# Editing a minibinder against a Dyella DUF2383 protein

The target is a DUF2383 domain-containing protein from Dyella, or possibly one domain of it.

Target sequence: MSRVPHYNALIRRGIDDRDLYRRALADVREPGLQALLAENLQTLDALIGDLQAQVHASGRTPARHGTLTGAIRSALAAMVTGLASNRDSAWVHYLARNECALLNSFEQQMAQASGESARVLRVQLSRLYGIHKDMHCLAGTNHG

Its site comprises a largely nonpolar helical stretch from L68 to L83, the preceding H65–T67 loop, and the charged helical residues R12, D19 and R23.

The starting minibinder, 79 residues long, meets this site with its first two helices.

Starting sequence: MLKKLLNEAGDDFKEKLAENLEDYPDEEMKDTAKKYTDIFLEEVKPFFKSEEEYEKYKKRVEKRAKKVVKKVKKASKKQ

Predicted starting complex, target first:
Amino acid sequence: MSRVPHYNALIRRGIDDRDLYRRALADVREPGLQALLAENLQTLDALIGDLQAQVHASGRTPARHGTLTGAIRSALAAMVTGLASNRDSAWVHYLARNECALLNSFEQQMAQASGESARVLRVQLSRLYGIHKDMHCLAGTNHG
Amino acid sequence: MLKKLLNEAGDDFKEKLAENLEDYPDEEMKDTAKKYTDIFLEEVKPFFKSEEEYEKYKKRVEKRAKKVVKKVKKASKKQ
């Protein structure tokens, strides 16, 4: 028997990633990186909003804030990146690593989902792969 | 500069702790706050050069976390 996806858990993890993107966007200097982060932030907003709409349509209350684990990571972000020799590069790597956890969460839920739920999660997972590909490419350009 | 970053981190953690504790039953709030405060403190510990400075920071963060629990519990009891 298939299990119902925990959409609110995914929403909260998505909010964690969005909060990090907001911090990074306020801190990075390179205009091209600023533009990319703003684009990915919009994609994350759409992903979160679409999942929230699914929860609302099911008669439940959508999650509105992130996780405690994400809160710790967010609180430390300025310290980790502020101590790095290249702040912009540090943010790219930090976001890429955090996105792996988010991707894993979606993949786990999708593996247990069926029917309409699997279709919904597949769309959002495709968006996340796009975001992750962008960060992976930027992290790779620092390899020289 | 590092003191400023550590103060900002502590303030951010406190705010997020308050938001998240609203989702926990009152009887779980104290243990949950302690668990995640301990995790946060372990993450910042390497940035301190002296044990004395870390212990001052730790006591302050722990005191704030206890105050957050009390504040959230009071808000949850309103009618």

Every structure and binding effect described here is predicted by computation, not measured. All edits are to the binder, and each design is compared with the current lead, the best design up to that point.

## 1. K14L

Binder K14, in the first helix, has no lasting contact with the target. What does leucine do there?

The design ranks higher and becomes the current lead. L14 makes no lasting contact either, so the interface does not explain the gain.

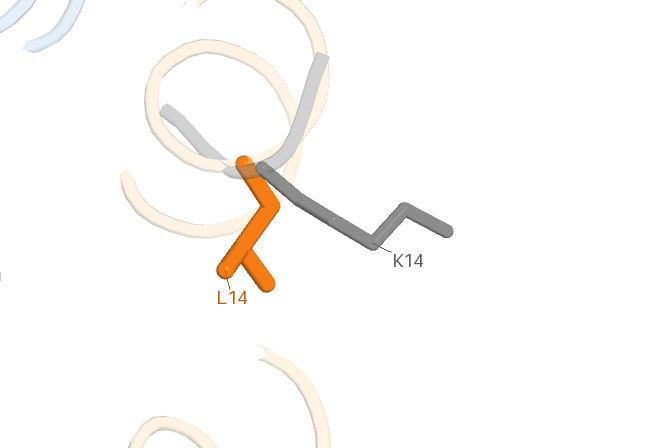
K14L has no target residue near enough to draw; close-ups show old side chains in gray, new ones in orange and target residues in blue. Each close-up shows one of several predicted models, with close polar atoms joined by dashes; only those that persist from model to model count as bonds in the text.

## 2. A9Y + E22L + F47I

Binder A9 rests on target A75, E22 grazes target H65, and F47, in the second helix, covers target M79 and L83. How do these replacements fare?

They rank far lower, with no reliable binding arrangement predicted. Tyrosine may be too large for position 9, though any of the edits could contribute.

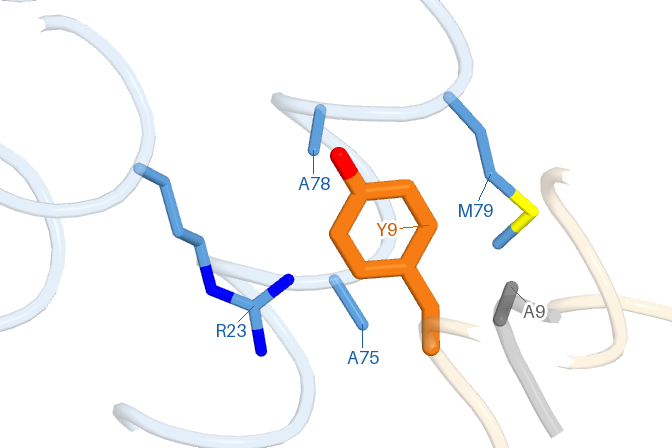
A9Y with target R23, A75, A78 and M79.

## 3. L5F + L17F + E19N

In the first helix, L5 meets target G82 and L83, L17 meets target L68, and E19 meets target H65. What follows from changing all three?

The set is computed to be strongly unfavorable. Those contacts persist and F5 adds target M79, but binder K16 loses its salt bridge to target D19. The larger rings may shift the helix enough to disturb that pairing.

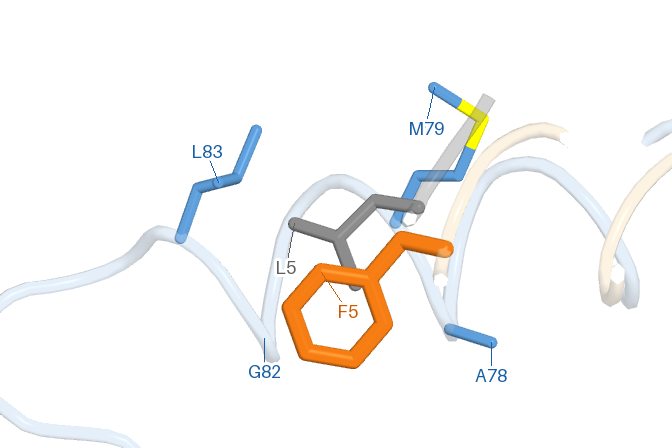
L5F with target A78, M79, G82 and L83.

## 4. E19V + Y24H + Y36H

Binder E19 touches target H65, loop residue Y24 lies on target L68, and Y36 spans target L68 and I72. Is this combination expected to help or hurt?

It is expected to hurt. V19 and H36 keep their partners, while H24 leaves target L68 and hydrogen-bonds to target R12. Smaller, more polar histidines probably cover this nonpolar patch less well.

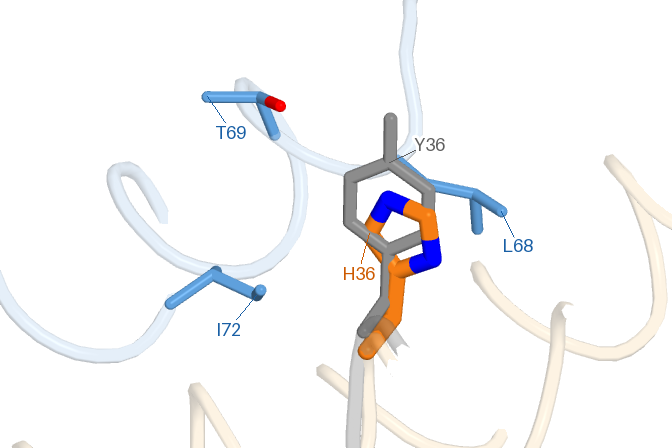
Y36H with target L68, T69 and I72.

## 5. F13Q + K16Y + F40H

Binder F13 and F40 both press on target I72, while K16 touches target A71 and forms a salt bridge with target D19. Where does this design rank?

It ranks far lower, and its placement on the target is uncertain. Polar side chains around target I72 and the removal of lysine's charge are both plausible causes.

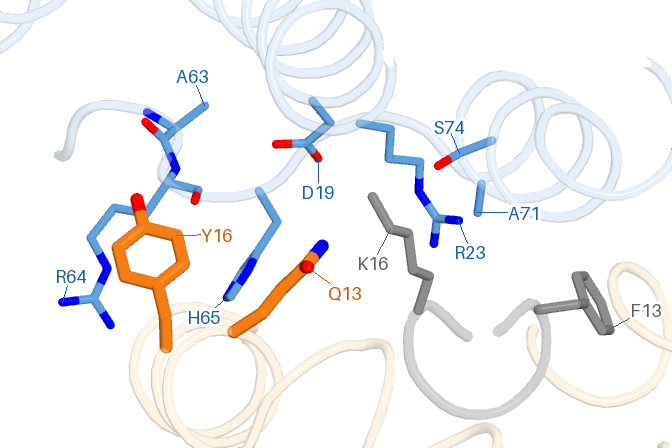
K16Y and F13Q, overlaid on the earlier design's pose, with target D19, R23, H65, A71 and S74.

## 6. D12T + K16Y + F47M

Binder D12 and K16 form salt bridges with target R23 and D19, respectively, and F47 lies against target M79 and L83. What do uncharged residues and a methionine bring?

They are expected to hurt badly, and no dependable complex emerges. Neither salt bridge is possible now, but that loss cannot be separated from the loss of the ring at position 47.

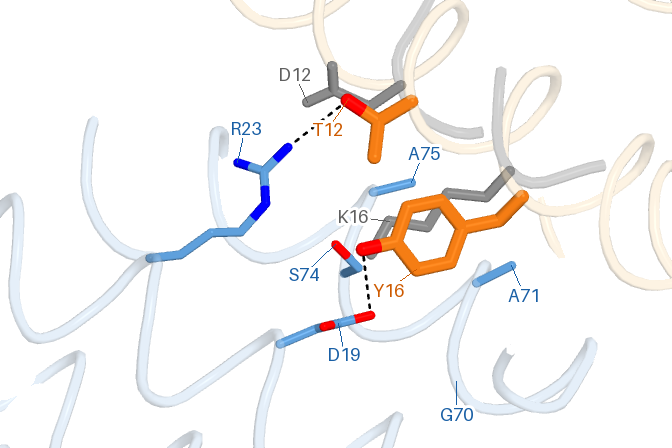
K16Y and D12T with target D19, R23, G70, A71, S74 and A75.

## 7. D12I + E19K + S76R

Binder D12 pairs with target R23, E19 touches target H65, and S76, in the third helix, has no regular target partner. How does this trio compare?

It ranks higher and takes over as the current lead. I12 lies against target R23, S74 and A75, suggesting that broader packing can outweigh a salt bridge here. K19 only brushes target H65, R76 stays out of the interface, and binder E22 gains a hydrogen bond to target H65. This design alone cannot divide the credit.

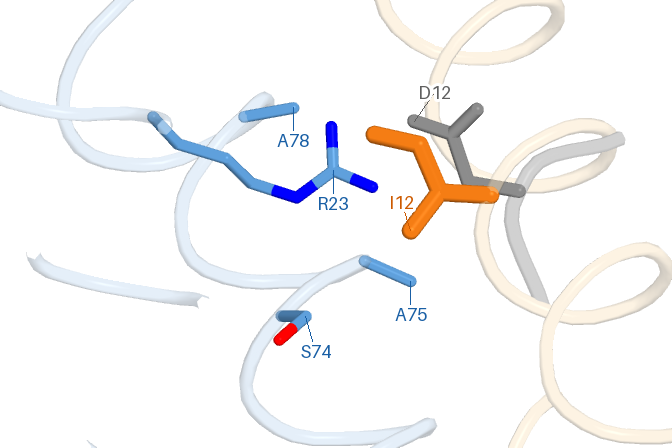
D12I with target R23, S74, A75 and A78.

## 8. L5Y + A9L + K16Y

Binder L5 contacts target M79, G82 and L83, and A9 contacts target A75 and M79. K16 pairs with target D19, touches target A71 and S74, and sits near the like-charged target R23. What is the effect of bulkier residues?

The result is computed to be highly unfavorable, leaving the binder's position unresolved. Crowding along the first helix and the missing positive charge may both matter.

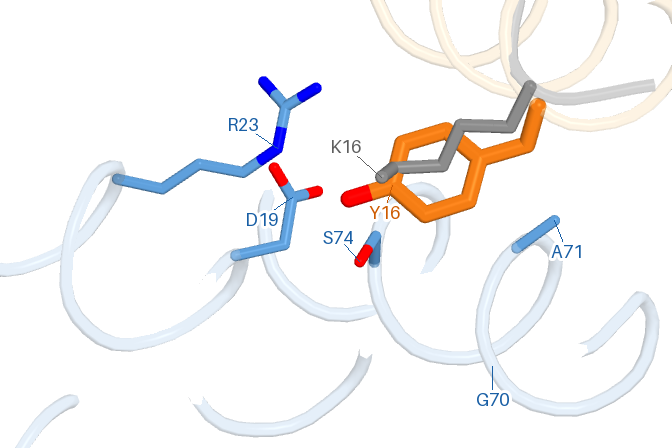
K16Y, overlaid on the earlier design's pose, with target D19, R23, G70, A71 and S74.

## 9. L5I + L17N + E22L

Binder L5 sits on target M79, G82 and L83, L17 skims target L68, and E22 hydrogen-bonds to target H65. Which way does the ranking move?

The design ranks much lower, without a trustworthy predicted fit. Leucine cannot make E22's hydrogen bond, and isoleucine and asparagine favor helices less than leucine does, so the first helix may suffer too.

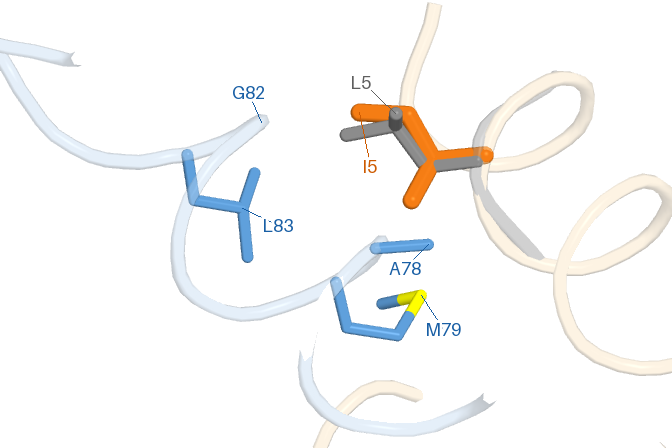
L5I, overlaid on the earlier design's pose, with target A78, M79, G82 and L83.

## 10. N20H

Binder N20 nestles against target T67 and L68, where the loop enters the helix. How does histidine compare?

The edit is computed to be unfavorable, although H20 touches target H65 through L68 and hydrogen-bonds to the backbone of target G66 and T67. Elsewhere, binder I12 loses target S74, F13 loses target A71, and E22 loses its hydrogen bond. The larger ring seems to gain local contacts at its neighbors' expense.

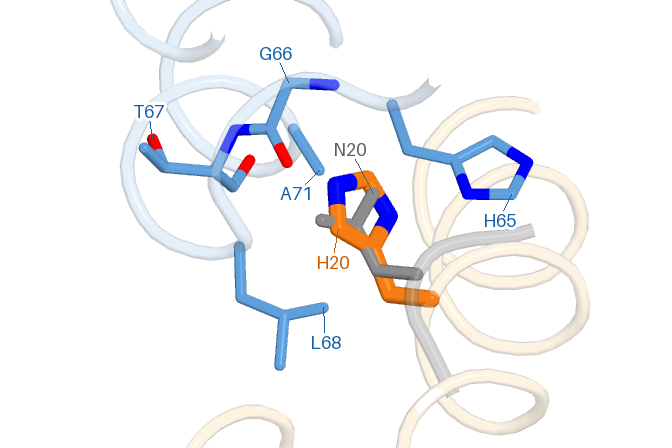
N20H with target H65, G66, T67, L68 and A71.

## 11. E8K + K19E + K78A

Binder E8 and K78 have no consistent target partners, and K19 only brushes target H65. What comes of rearranging these charges?

The edits are expected to help, and this design is now the current lead. K8 reaches target A78, the restored E19 still just brushes target H65, and binder A78 stays clear. Binder E15 gains a salt bridge to target R23, and N20 a hydrogen bond to the backbone of target G66. These additions may explain the gain, but no edit is isolated.

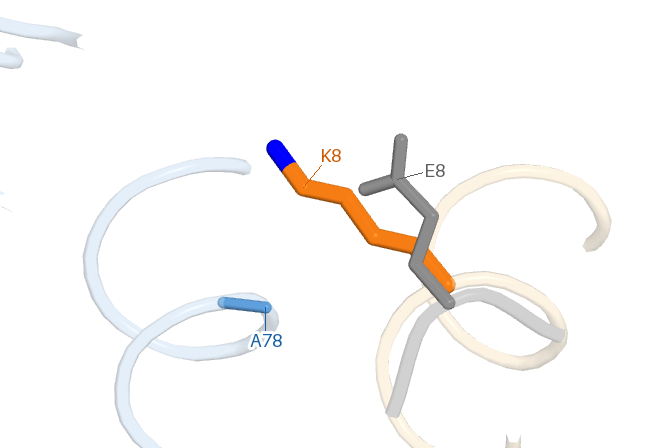
E8K with target A78.

## 12. A9L

Binder A9 faces target A75 and M79. What happens with leucine as the only edit?

It is expected to hurt severely, and the binder no longer settles convincingly on the target. The helices probably approach too closely here for a large side chain, which also fits the designs containing A9Y or A9L.

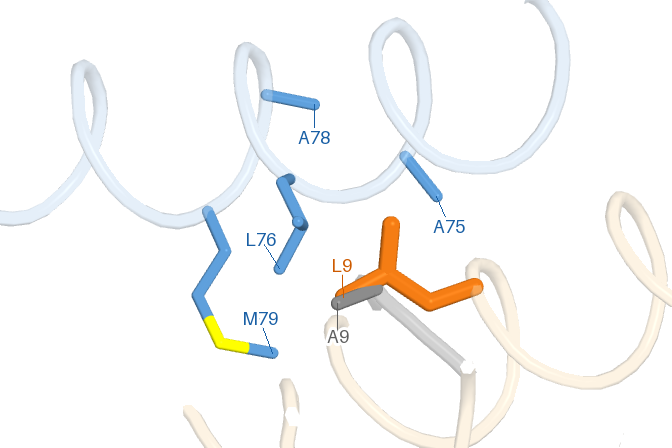
A9L with target A75, L76, A78 and M79.

## 13. K16A + I39V + F47N

Binder K16 contacts target D19 and A71, I39 contacts target I72, and F47 contacts target M79 and L83. How do smaller side chains fare?

They rank lower. A16 cannot form the salt bridge and only grazes target L68 and A71. V39 keeps target I72, but N47 loses target L83, and binder E15 no longer pairs with target R23. Weaker charge pairing and thinner packing likely share the cost.

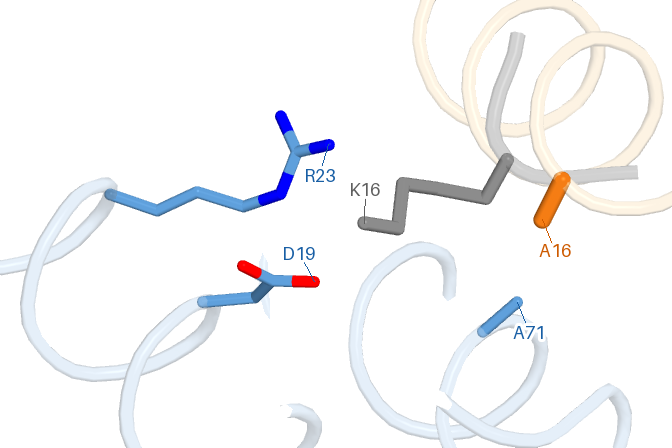
K16A with target D19, R23 and A71.

## 14. F13H + E22M + I39Q

Binder F13 lies on target A71 and I72, E22 on target H65, and I39 on target I72. What does this exchange of polar and nonpolar residues do?

It is computed to be very unfavorable. H13 and Q39 make only glancing contact with target I72, as M22 does with target H65, and binder N20 loses packing against the target loop. Target I72 appears to need nonpolar neighbors.

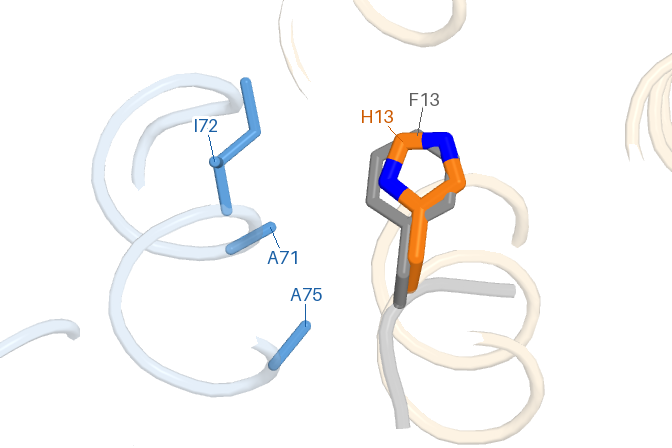
F13H with target A71, I72 and A75.

## 15. I12E + K16V + F47Y

Binder I12 meets target R23, S74 and A75, K16 pairs with target D19, and F47 covers target M79 and L83. Where do these edits leave the design?

It ranks far below the current lead, with no credible docking predicted. Each edit could cost something: nonpolar surface at 12, charge at 16, or an added hydroxyl beside nonpolar residues at 47.

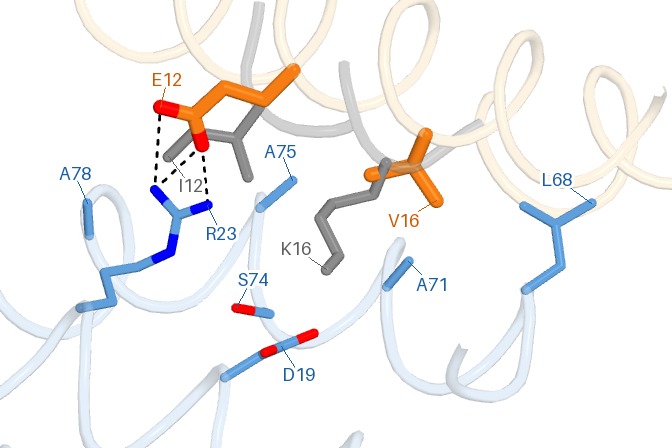
I12E and K16V with target D19, R23, L68, A71, S74, A75 and A78.

## 16. L2E + A9L + E22A

Binder L2 touches target L83, A9 touches target A75 and M79, and E22 touches target H65. What is expected of this set?

It is expected to hurt greatly, and the bound arrangement is uncertain. A9L does the same alone, so little can be learned about the other edits.

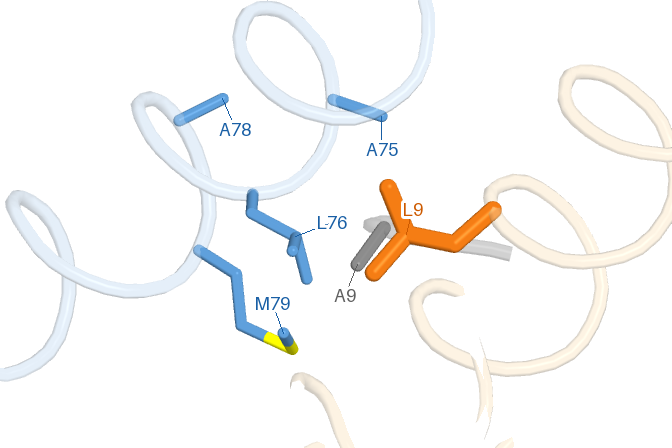
A9L with target A75, L76, A78 and M79.

## 17. K16I + E22Q + F40L

Binder K16 pairs with target D19, E22 rests on target H65, and F40 spans target I72 and A75. How does this design rank?

It ranks much lower and yields no reliable complex. Every design replacing K16 has ranked lower, suggesting that its salt bridge matters, though other edits always accompany it.

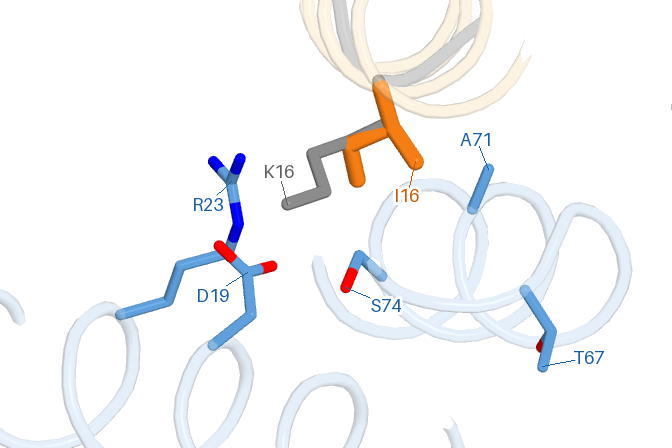
K16I, overlaid on the earlier design's pose, with target D19, R23, T67, A71 and S74.

## 18. I12D

Binder I12 lies across target R23, S74 and A75. What does restoring the original aspartate do?

The reversal is computed to be unfavorable. D12 regains the salt bridge to target R23 but leaves target S74 and A75. Binder L5 and A9 also lose target M79, and K8 loses target A78. Isoleucine probably seats this stretch of helix better.

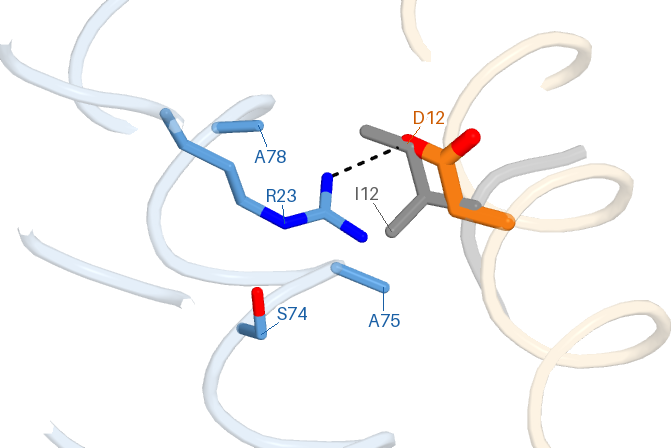
I12D with target R23, S74, A75 and A78.

## What this target wants from a binder

Design 11 is the overall best, carrying E8K + D12I + K14L + S76R + K78A. It ranks far higher than the start, and its interface is predicted with confidence.

Final sequence: MLKKLLNKAGDIFLEKLAENLEDYPDEEMKDTAKKYTDIFLEEVKPFFKSEEEYEKYKKRVEKRAKKVVKKVKKARKAQ

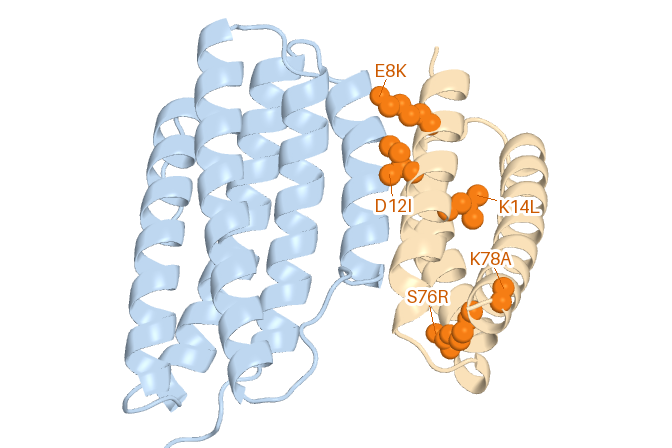
The final complex, with the target in pale blue, the binder in pale orange and side chains that differ from the start as orange spheres.

The predictions favor nonpolar cover along the target helix: binder F13, Y24, Y36, I39 and F40 around target L68 and I72, and binder L2, L5, L6 and F47 around target M79 and L83. Single edits give the clearest preferences: small alanine over leucine at binder position 9, isoleucine over aspartate at 12, asparagine over histidine at 20, and, away from the interface, leucine over lysine at 14.

Alongside this packing, the favored design pairs binder K16 with target D19, binder E15 with target R23, and binder D23 with target R12. The predictions argue against bulk at position 9 and, less directly because the edits came in groups, against replacing K16 or putting polar side chains around target I72.